Designing a minibinder against a Bradyrhizobium methyltransferase

A tyrosine on an exposed β-strand sat in the middle of this site, between the strand's open backbone edge and a neighbouring stretch of sheet. The target was a class I SAM-dependent methyltransferase from an unclassified Bradyrhizobium, and the binder had 79 residues. Everything said here about structures and binding comes from computed predictions, not measurements.

Target sequence: MPSPDSAFDIVYCQLGLQFFADRPAALREMRRVLCSRGRLVLMVWCGIDRSPGFESLAKILERHIGPAAATIMRAPFGLADADELSRLVAAANFQDITVQRRVGAIEFPSVERFVSSYVAGSPLASHVSQASDAARQRLISDTNAALEPYVDSRGLSFPIAAHLLTATV

Starting binder: RVLFIHQVFGKIILIEVDAEDLSVEELEELYEDIVEYLENSEDPDLREIGKAMRNEPAAELDSPRKFKVNGFPVIVRVV

Predicted complex (target, then binder):
């Protein structure tokens, strides 16, 4: 990070730690930029099984597009264990570590908008664009069917869970 | 001073806020207010950053952007 040592009182990393190739190094950087007695706040998704929309989309992507696409969709949920998260943070020399579960909702105007938003992501976009028109149509139709229970007059809404971790330097 | 870090699809969005003594609840509220500001910005690059923070496709910035949200000075970077 292009930030000086001890520049911040609080670092808030929302939905990012799971994407770092070297998570211990990322946490050391977060600690480096924090002042003494500074606070770390992390939020990472719980397991994909806690989010029906993403789990269904991952399965449907695997069926119609391929296993590489499914792996990409599942990757944001790869740091799902609260104990593993706590151990990583403790190993980076943070203290006073607490983990809480937070439950929220993923909301979109429609299932089609949900699918197009996540398919438009750079790695998924290449896999889906290489698929036949028939495969892309089946992706949409199967996802609509799977997520029908989560659609009402206000659009698509399904739950998602995250770990909220706080710690101090 | 507060640093928000958001990473999606290989890009890191850094948001610095000149604010003090915020609770977790206030941090969550400020985060949402910043994302809303970005999504509604007249700057199309900032609108793409706001979408990326909603877990949509990532965007780019060629230079840091500076503005205020709720009276707090804010700096946004993508690395």
């Amino acid at each position: 990070m292009p930030s000086p040592d001890s520049a911040f009182d609080i670092v808030y990393c929302q939905l990012g730690l799971q994407f770092f190739a070297d998570r211990p190094a990322a946490l050391r950087e977060m600690r480096r930029v924090l002042c003494s007695r500074g606070r770390l706040v992390l939020m990472v998704w719980c397991g994909i099984d806690r989010s029906p929309g993403f789990e269904s989309l991952a399965k449907i992507l695997e069926r119609h597009i391929g296993p590489a696409a499914a792996t990409i969709m599942r990757a944001p949920f790869g740091l799902a264990d609260a104990d593993e998260l706590s151990r990583l943070v403790a190993a980076a020399n943070f203290q006073d570590i607490t983990v809480q579960r937070r439950v929220g909702a993923i909301e979109f105007p429609s299932v089609e908008r949900f699918v197009s938003s996540y398919v438009a992501g750079s790695p998924l976009a290449s896999h889906v664009s290489q698929a036949s028109d028939a495969a892309r149509q089946r992706l949409i139709s199967d996802t609509n069917a799977a997520l029908e229970p989560y659609v009402d007059s206000r659009g698509l809404s399904f739950p998602i869970a995250a770990h909220l971790l706080t710690a101090t330097v | 001073r507060v640093l928000f870090i958001h990473q999606v699809f290989g890009k890191i969005i850094l948001i610095e806020v000149d604010a003090e003594d915020l609770s977790v609840e206030e941090l969550e509220e400020l985060y949402e207010d910043i994302v809303e500001y970005l999504e509604n910005s007249e700057d199309p690059d900032l609108r793409e950053i706001g979408k990326a923070m909603r877990n949509e496709p990532a965007a780019e910035l060629d230079s840091p952007r500076k503005f205020k949200v709720n009276g707090f000075p804010v700096i946004v970077r993508v690395v």

The binder's first strand paired with the target strand bearing that tyrosine, Tyr12, and its first helix lay alongside. Each design was made from, and compared with, the best so far, called the parent sequence. Below, three-letter names denote target residues, while binder residues are spelled out.

The first design changed valine 2 to proline, glutamate 16 to valine and glutamate 25 to tyrosine. The originals touched Ile10, Phe8 and, marginally, Arg102, respectively. The predicted effect was strongly negative. No reliable binding arrangement emerged, so the new contacts were unknown. Proline may have distorted the pairing strand, though it was not tested alone.

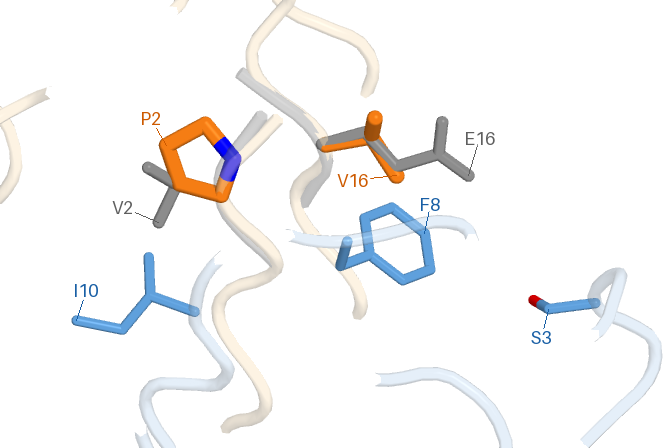
Valine 2 to proline and glutamate 16 to valine near Phe8 and Ile10, with old side chains gray, new ones orange and target residues blue. In every panel, a dashed line is a polar contact in that particular model; a bond that most other predictions lack is treated as absent in the text.

Next came isoleucine 5 to valine, glutamine 7 to arginine and asparagine 55 to tyrosine. The isoleucine lay against Met1, Val11, Cys13 and Met30, the glutamine touched Phe19 and Phe20 and hydrogen-bonded to the Phe19 backbone, and the asparagine met Tyr118. The predicted effect was neutral, and the parent sequence stayed. Valine's side chain reached only Cys13, arginine added Gly16 but lost the hydrogen bond, and tyrosine found Phe108 and Ser117. Gains and losses may have cancelled.

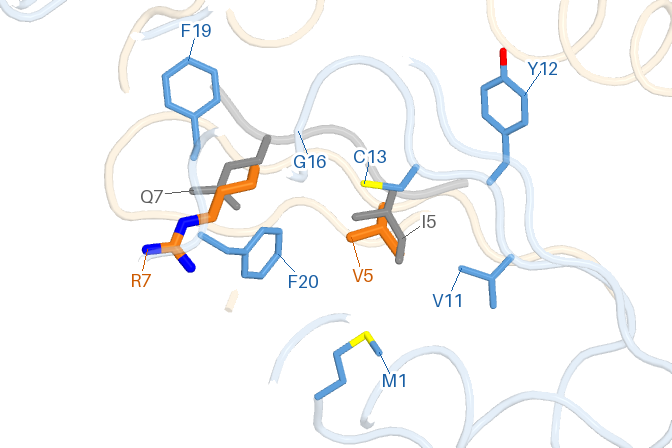
Isoleucine 5 to valine and glutamine 7 to arginine, with Val11, Cys13, Phe19 and Phe20.

Another design combined leucine 3 to tyrosine, isoleucine 5 to threonine and glutamine 7 to histidine. The leucine rested on Phe8 and Val11, and the other two made the contacts just described. Here the predicted effect was negative. Tyrosine added Met1 and histidine added Gly16, but the bond to Phe19 went and threonine kept only backbone pairing. A small polar residue probably suited the greasy patch around position 5 poorly.

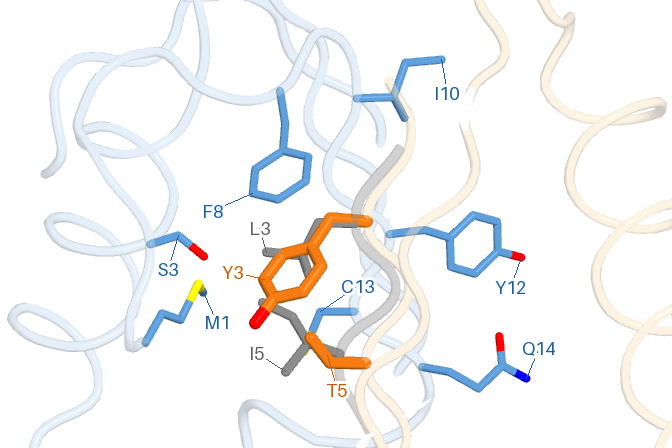
Leucine 3 to tyrosine and isoleucine 5 to threonine, with Met1, Phe8, Tyr12 and Cys13.

Glutamine 7 to proline was then tried with phenylalanine 9 to glutamine and glutamate 28 to leucine. Glutamine 7 lay by Phe19 and Phe20, the phenylalanine touched Gly121 and Pro123, and the glutamate touched Tyr12 and formed a salt bridge with Arg102. The predicted effect was positive, making this the parent sequence. Proline sat against Gly16 and Phe20, glutamine 9 only grazed Pro123, and leucine contacted Tyr12 and Met43. Binder leucine 27 also gained Val41, and tyrosine 31 gained Tyr12. A fuller hydrophobic cluster around Tyr12 was a plausible cause, although no replacement was isolated.

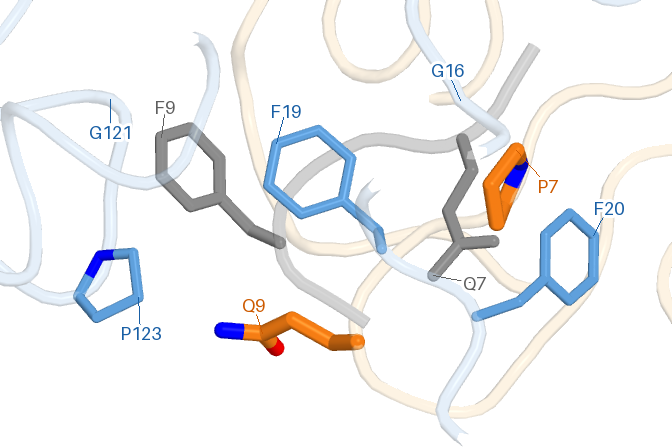
Glutamine 7 to proline and phenylalanine 9 to glutamine, with Gly16, Phe20, Gly121 and Pro123.

The following design carried valine 2 to leucine, leucine 22 to isoleucine and glutamate 25 to arginine. Valine touched Ile10, the leucine's backbone hydrogen-bonded to Arg39, and the glutamate now paired with Arg102. The predicted effect was negligible, so none was retained. The Ile10 and Arg39 contacts survived, while arginine found no stable partner, suggesting that the salt bridge was dispensable.

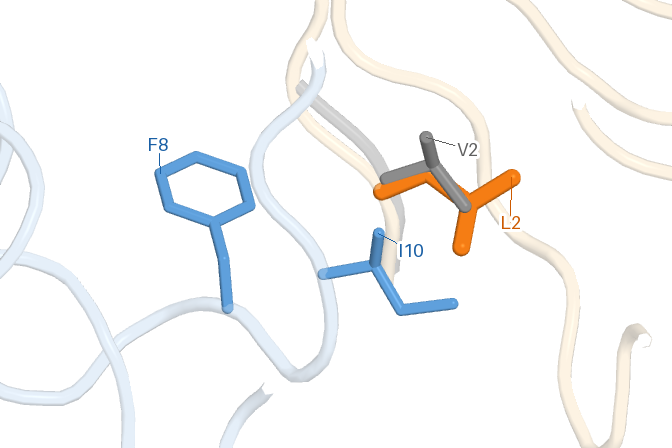
Valine 2 to leucine, with Phe8 and Ile10.

Three leucines were then changed together: leucine 14 to alanine, leucine 27 to phenylalanine and leucine 28 to valine. The first touched Pro2, the second Ile10, Tyr12 and Val41, and the third Tyr12 and Met43. This had a negative predicted effect. Alanine lost touch with the target, phenylalanine kept only Ile10, and valine only Tyr12. The helix seemed to fit the sheet less well, though the lost Pro2 contact could also have mattered.

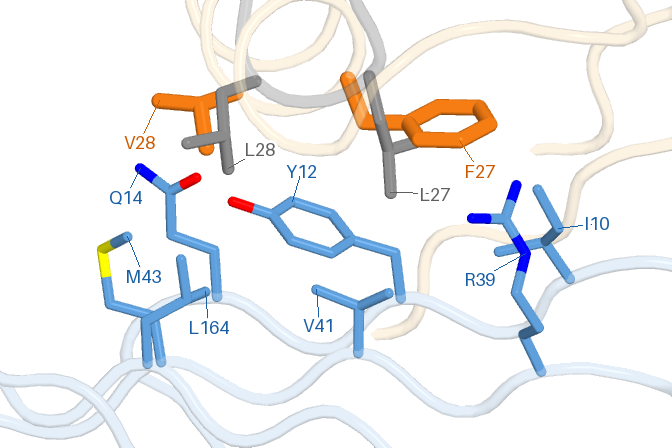
Leucine 27 to phenylalanine and leucine 28 to valine, with Ile10, Tyr12, Val41 and Met43.

Leucine 3 to serine came with glutamate 25 to asparagine and tyrosine 31 to aspartate. The old residues contacted Phe8 and Val11, Arg102, and Tyr12 and Gln14, respectively. The predicted effect was again negative. Serine preserved strand pairing but lost Val11, asparagine made no lasting contact, and aspartate lost Gln14. Since the salt bridge had seemed expendable, shrinking the two larger side chains into small polar ones was the likelier cost.

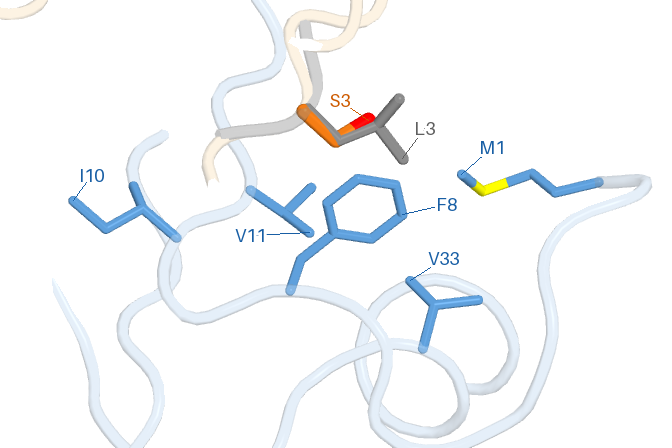
Leucine 3 to serine, with Phe8, Ile10 and Val11.

Leucine 22 to valine was tested alone, at the loop position whose backbone bonded to Arg39. The predicted effect was neutral, leaving the parent sequence in place. Valine kept that bond, as expected for a main-chain interaction, and binder leucine 28 picked up Leu164 without evident benefit.

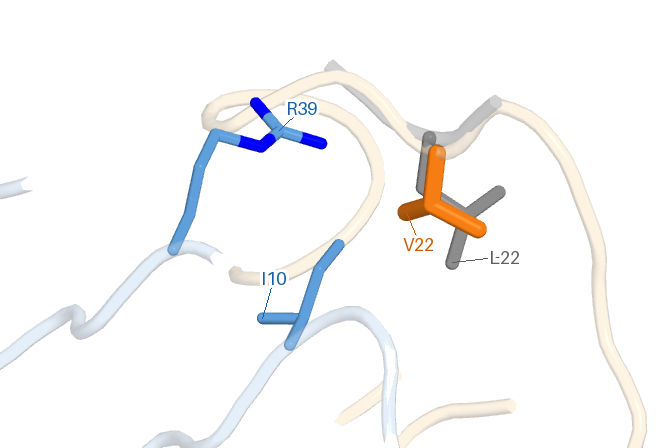
Leucine 22 to valine, with Ile10 and Arg39.

A further design made leucine 3 to isoleucine, leucine 22 to isoleucine and serine 23 to aspartate. Leucine 3 touched Phe8 and Val11, leucine 22 bonded to Arg39, and the serine brushed that same arginine. There was no appreciable predicted effect, and nothing was carried forward. Both isoleucines reproduced the old contacts, and aspartate formed no salt bridge despite its charge. Position 3 apparently accepted either aliphatic shape.

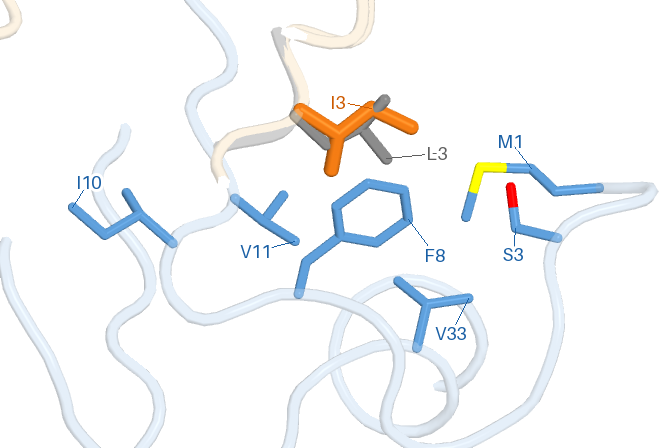
Leucine 3 to isoleucine, with Phe8, Ile10 and Val11.

Leucine 27 to valine shortened the side chain lying against Ile10, Tyr12 and Val41. Its predicted effect was neutral, and it was not kept. The new valine lost Val41, but binder valine 24 reached Val41 and Thr166, and leucine 28 reached Leu164. Neighbours on the helix seemed to compensate.

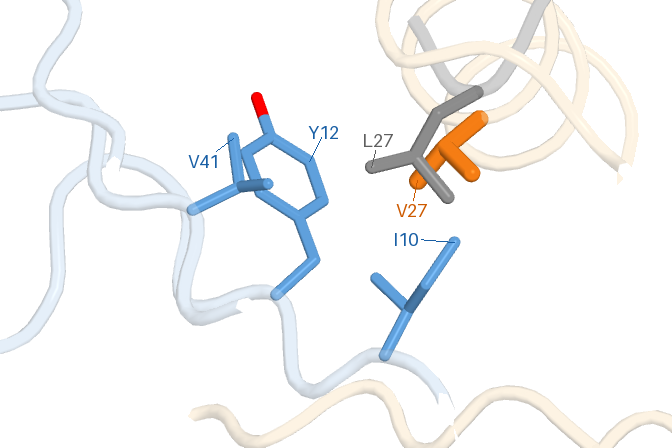
Leucine 27 to valine, with Ile10, Tyr12 and Val41.

Then came arginine 1 to histidine, serine 23 to asparagine and asparagine 55 to glycine. The arginine touched Phe8, hydrogen-bonded to the Ala7 backbone, and used its own backbone to bond with Asp9 and Ile10. Serine 23 grazed Arg39, and asparagine 55 touched Tyr118. The predicted effect was positive, and this became the parent sequence. Histidine kept Phe8 and Asp9 but lost Ala7 and Ile10, asparagine 23 still only grazed Arg39, and glycine had no persistent contact. These contacts did not explain the gain.

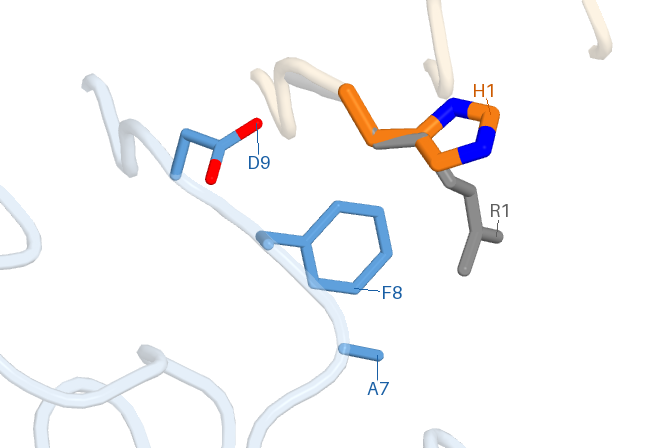
Arginine 1 to histidine, with Ala7, Phe8 and Asp9.

Isoleucine 5 to leucine altered a side chain that now touched Met1, Val11 and Met30. The predicted effect proved neutral, so isoleucine stayed. Leucine kept those partners and added Cys13 and Phe20. Isoleucine presumably already covered enough of this hydrophobic patch.

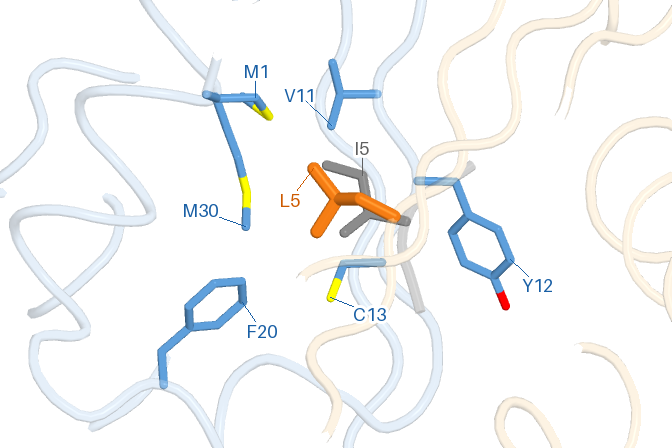
Isoleucine 5 to leucine, with Met1, Val11, Cys13, Phe20 and Met30.

Leucine 22 to alanine returned to the residue whose backbone bonded to Arg39. A negative effect was predicted. The bond persisted and binder aspartate 21 gained a salt bridge to Arg39, but leucine 27 lost Val41. Because valine and isoleucine had been tolerated, some hydrophobic bulk here may have supported the binder's own loop and helix.

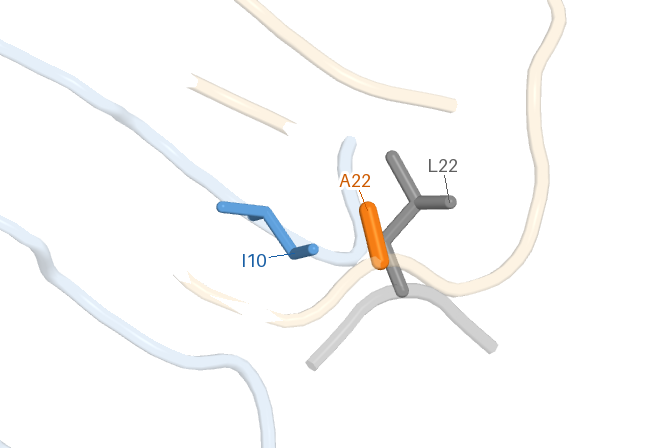
Leucine 22 to alanine, with Ile10.

Histidine 1 to glycine removed a side chain that leaned on Phe8, from a residue whose backbone bonded to Asp9. The predicted effect was positive, and the design took over as the parent sequence. Glycine gave up Phe8, kept Asp9 and restored backbone pairing with Ile10. Its freedom may have let the strand's end settle more comfortably. Arginine had made that pairing too, so the bond alone was probably not the whole explanation.

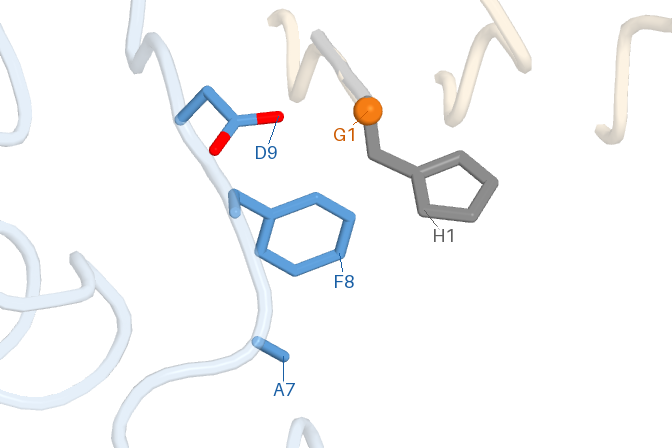
Histidine 1 to glycine, with Ala7, Phe8 and Asp9.

Leucine 27 to lysine followed, at the position facing Ile10, Tyr12 and Val41. The predicted effect was large and negative. Lysine kept Ile10 and formed a salt bridge with Asp9, but abandoned Tyr12 and Val41. Other binder residues lost their contacts with Arg39, Arg102 and Met43. A charge within this hydrophobic cluster probably unseated the helix.

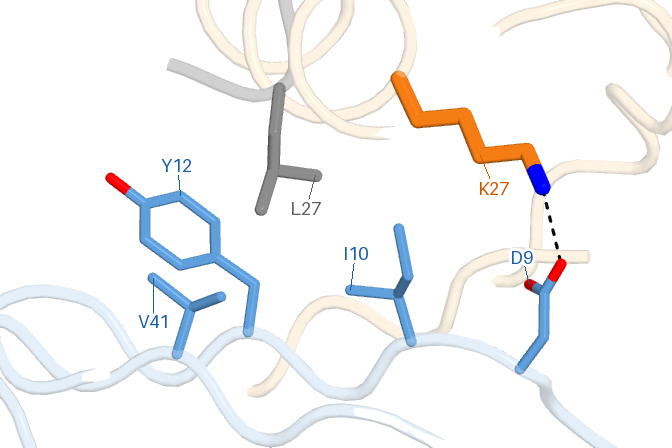
Leucine 27 to lysine, with Asp9, Ile10, Tyr12 and Val41.

Phenylalanine 4 to asparagine was combined with histidine 6 to valine and glutamate 56 to leucine. The phenylalanine lay against Tyr12, the histidine skimmed Gln14 and Leu15, and the glutamate had no regular partner. The predicted effect came out negative. Asparagine hydrogen-bonded to the Tyr12 backbone, valine made no stable contact, and leucine reached Tyr118. Elsewhere, binder leucine 14 lost Pro2, leucine 28 lost Met43 and tyrosine 31 lost Gln14. Removing the aromatic ring beside Tyr12 may have loosened the interface.

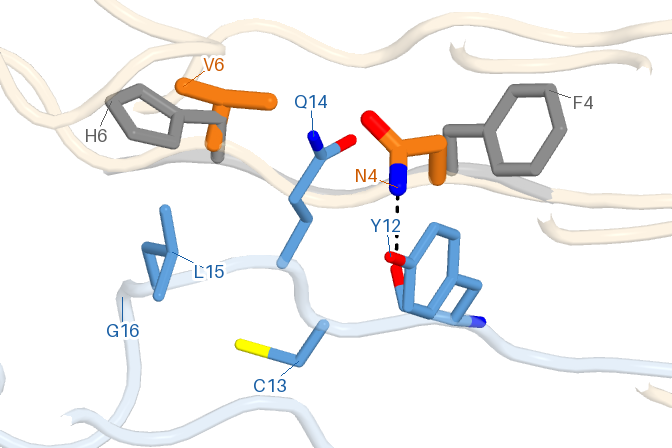
Phenylalanine 4 to asparagine and histidine 6 to valine, with Tyr12, Gln14 and Leu15.

Isoleucine 5 to serine, on its own, replaced the side chain touching Met1, Val11 and Met30. This gave a strongly negative predicted effect. Serine paired with the backbone of Tyr12 and Gln14 but lost all those side-chain contacts, and binder leucine 28 lost Met43. Together with the threonine, valine and leucine designs, this suggested that backbone bonds could not substitute for a hydrophobic group here.

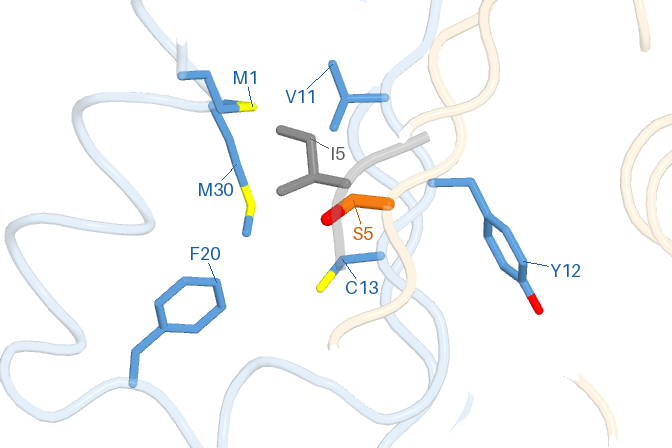
Isoleucine 5 to serine, with Met1, Val11, Tyr12 and Met30.

Glycine 1 to lysine was tried with histidine 6 to aspartate and lysine 51 to glutamate. The glycine bonded to Asp9 and Ile10, the histidine lightly touched Gln14 and Leu15, and lysine 51 had no consistent contact. Their joint predicted effect was negative. Lysine 1 kept the backbone bonds and added Phe8, aspartate met Gln14, and glutamate stayed clear of the target. The contacts offered no clear reason, though the result fitted a preference for glycine at position 1.

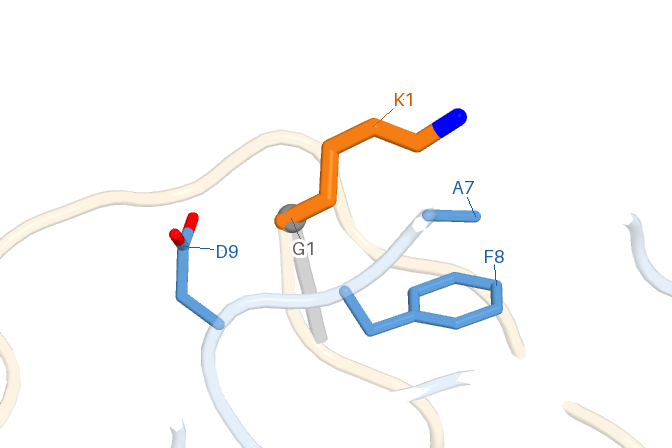
Glycine 1 to lysine, with Ala7, Phe8 and Asp9.

The best design overall was the one that introduced glycine 1, which also inherited proline 7, glutamine 9, asparagine 23, leucine 28 and glycine 55. It was predicted to be far better than the starting binder, with a confidently modelled interface.

Final binder: GVLFIHPVQGKIILIEVDAEDLNVEELLELYEDIVEYLENSEDPDLREIGKAMRGEPAAELDSPRKFKVNGFPVIVRVV

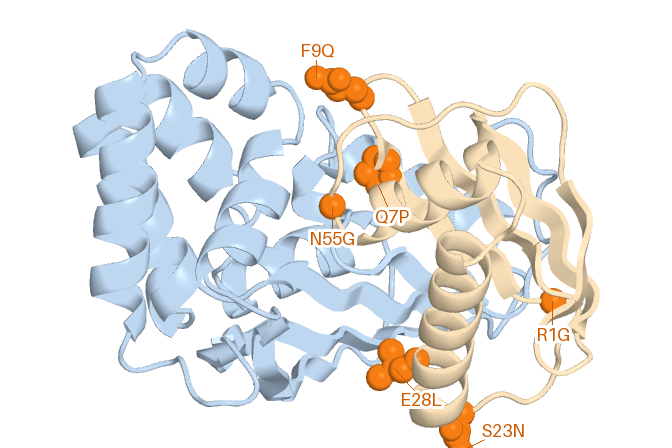
The final complex, with the target pale blue, the binder pale orange and side chains that differ from the start as orange spheres.

The predictions favored a binder that paired its first strand with the target backbone from Asp9 to Tyr12 and covered the hydrophobic surfaces on either side. Position 5 wanted isoleucine or leucine against Met1, Val11 and Met30, and position 27 wanted leucine or valine against Ile10 and Tyr12. Glycine did best at position 1, while position 22 preferred a branched hydrophobic side chain to alanine. Evidence from combined replacements, which was less certain, supported leucine or isoleucine at 3, proline at 7 beside Phe20, and phenylalanine 4, leucine 28 and tyrosine 31 around Tyr12. The things to avoid were a small polar residue at 5, lysine at 27 and possibly proline at 2. In these models, new hydrogen bonds or salt bridges did not make up for lost hydrophobic contact at the heart of the site.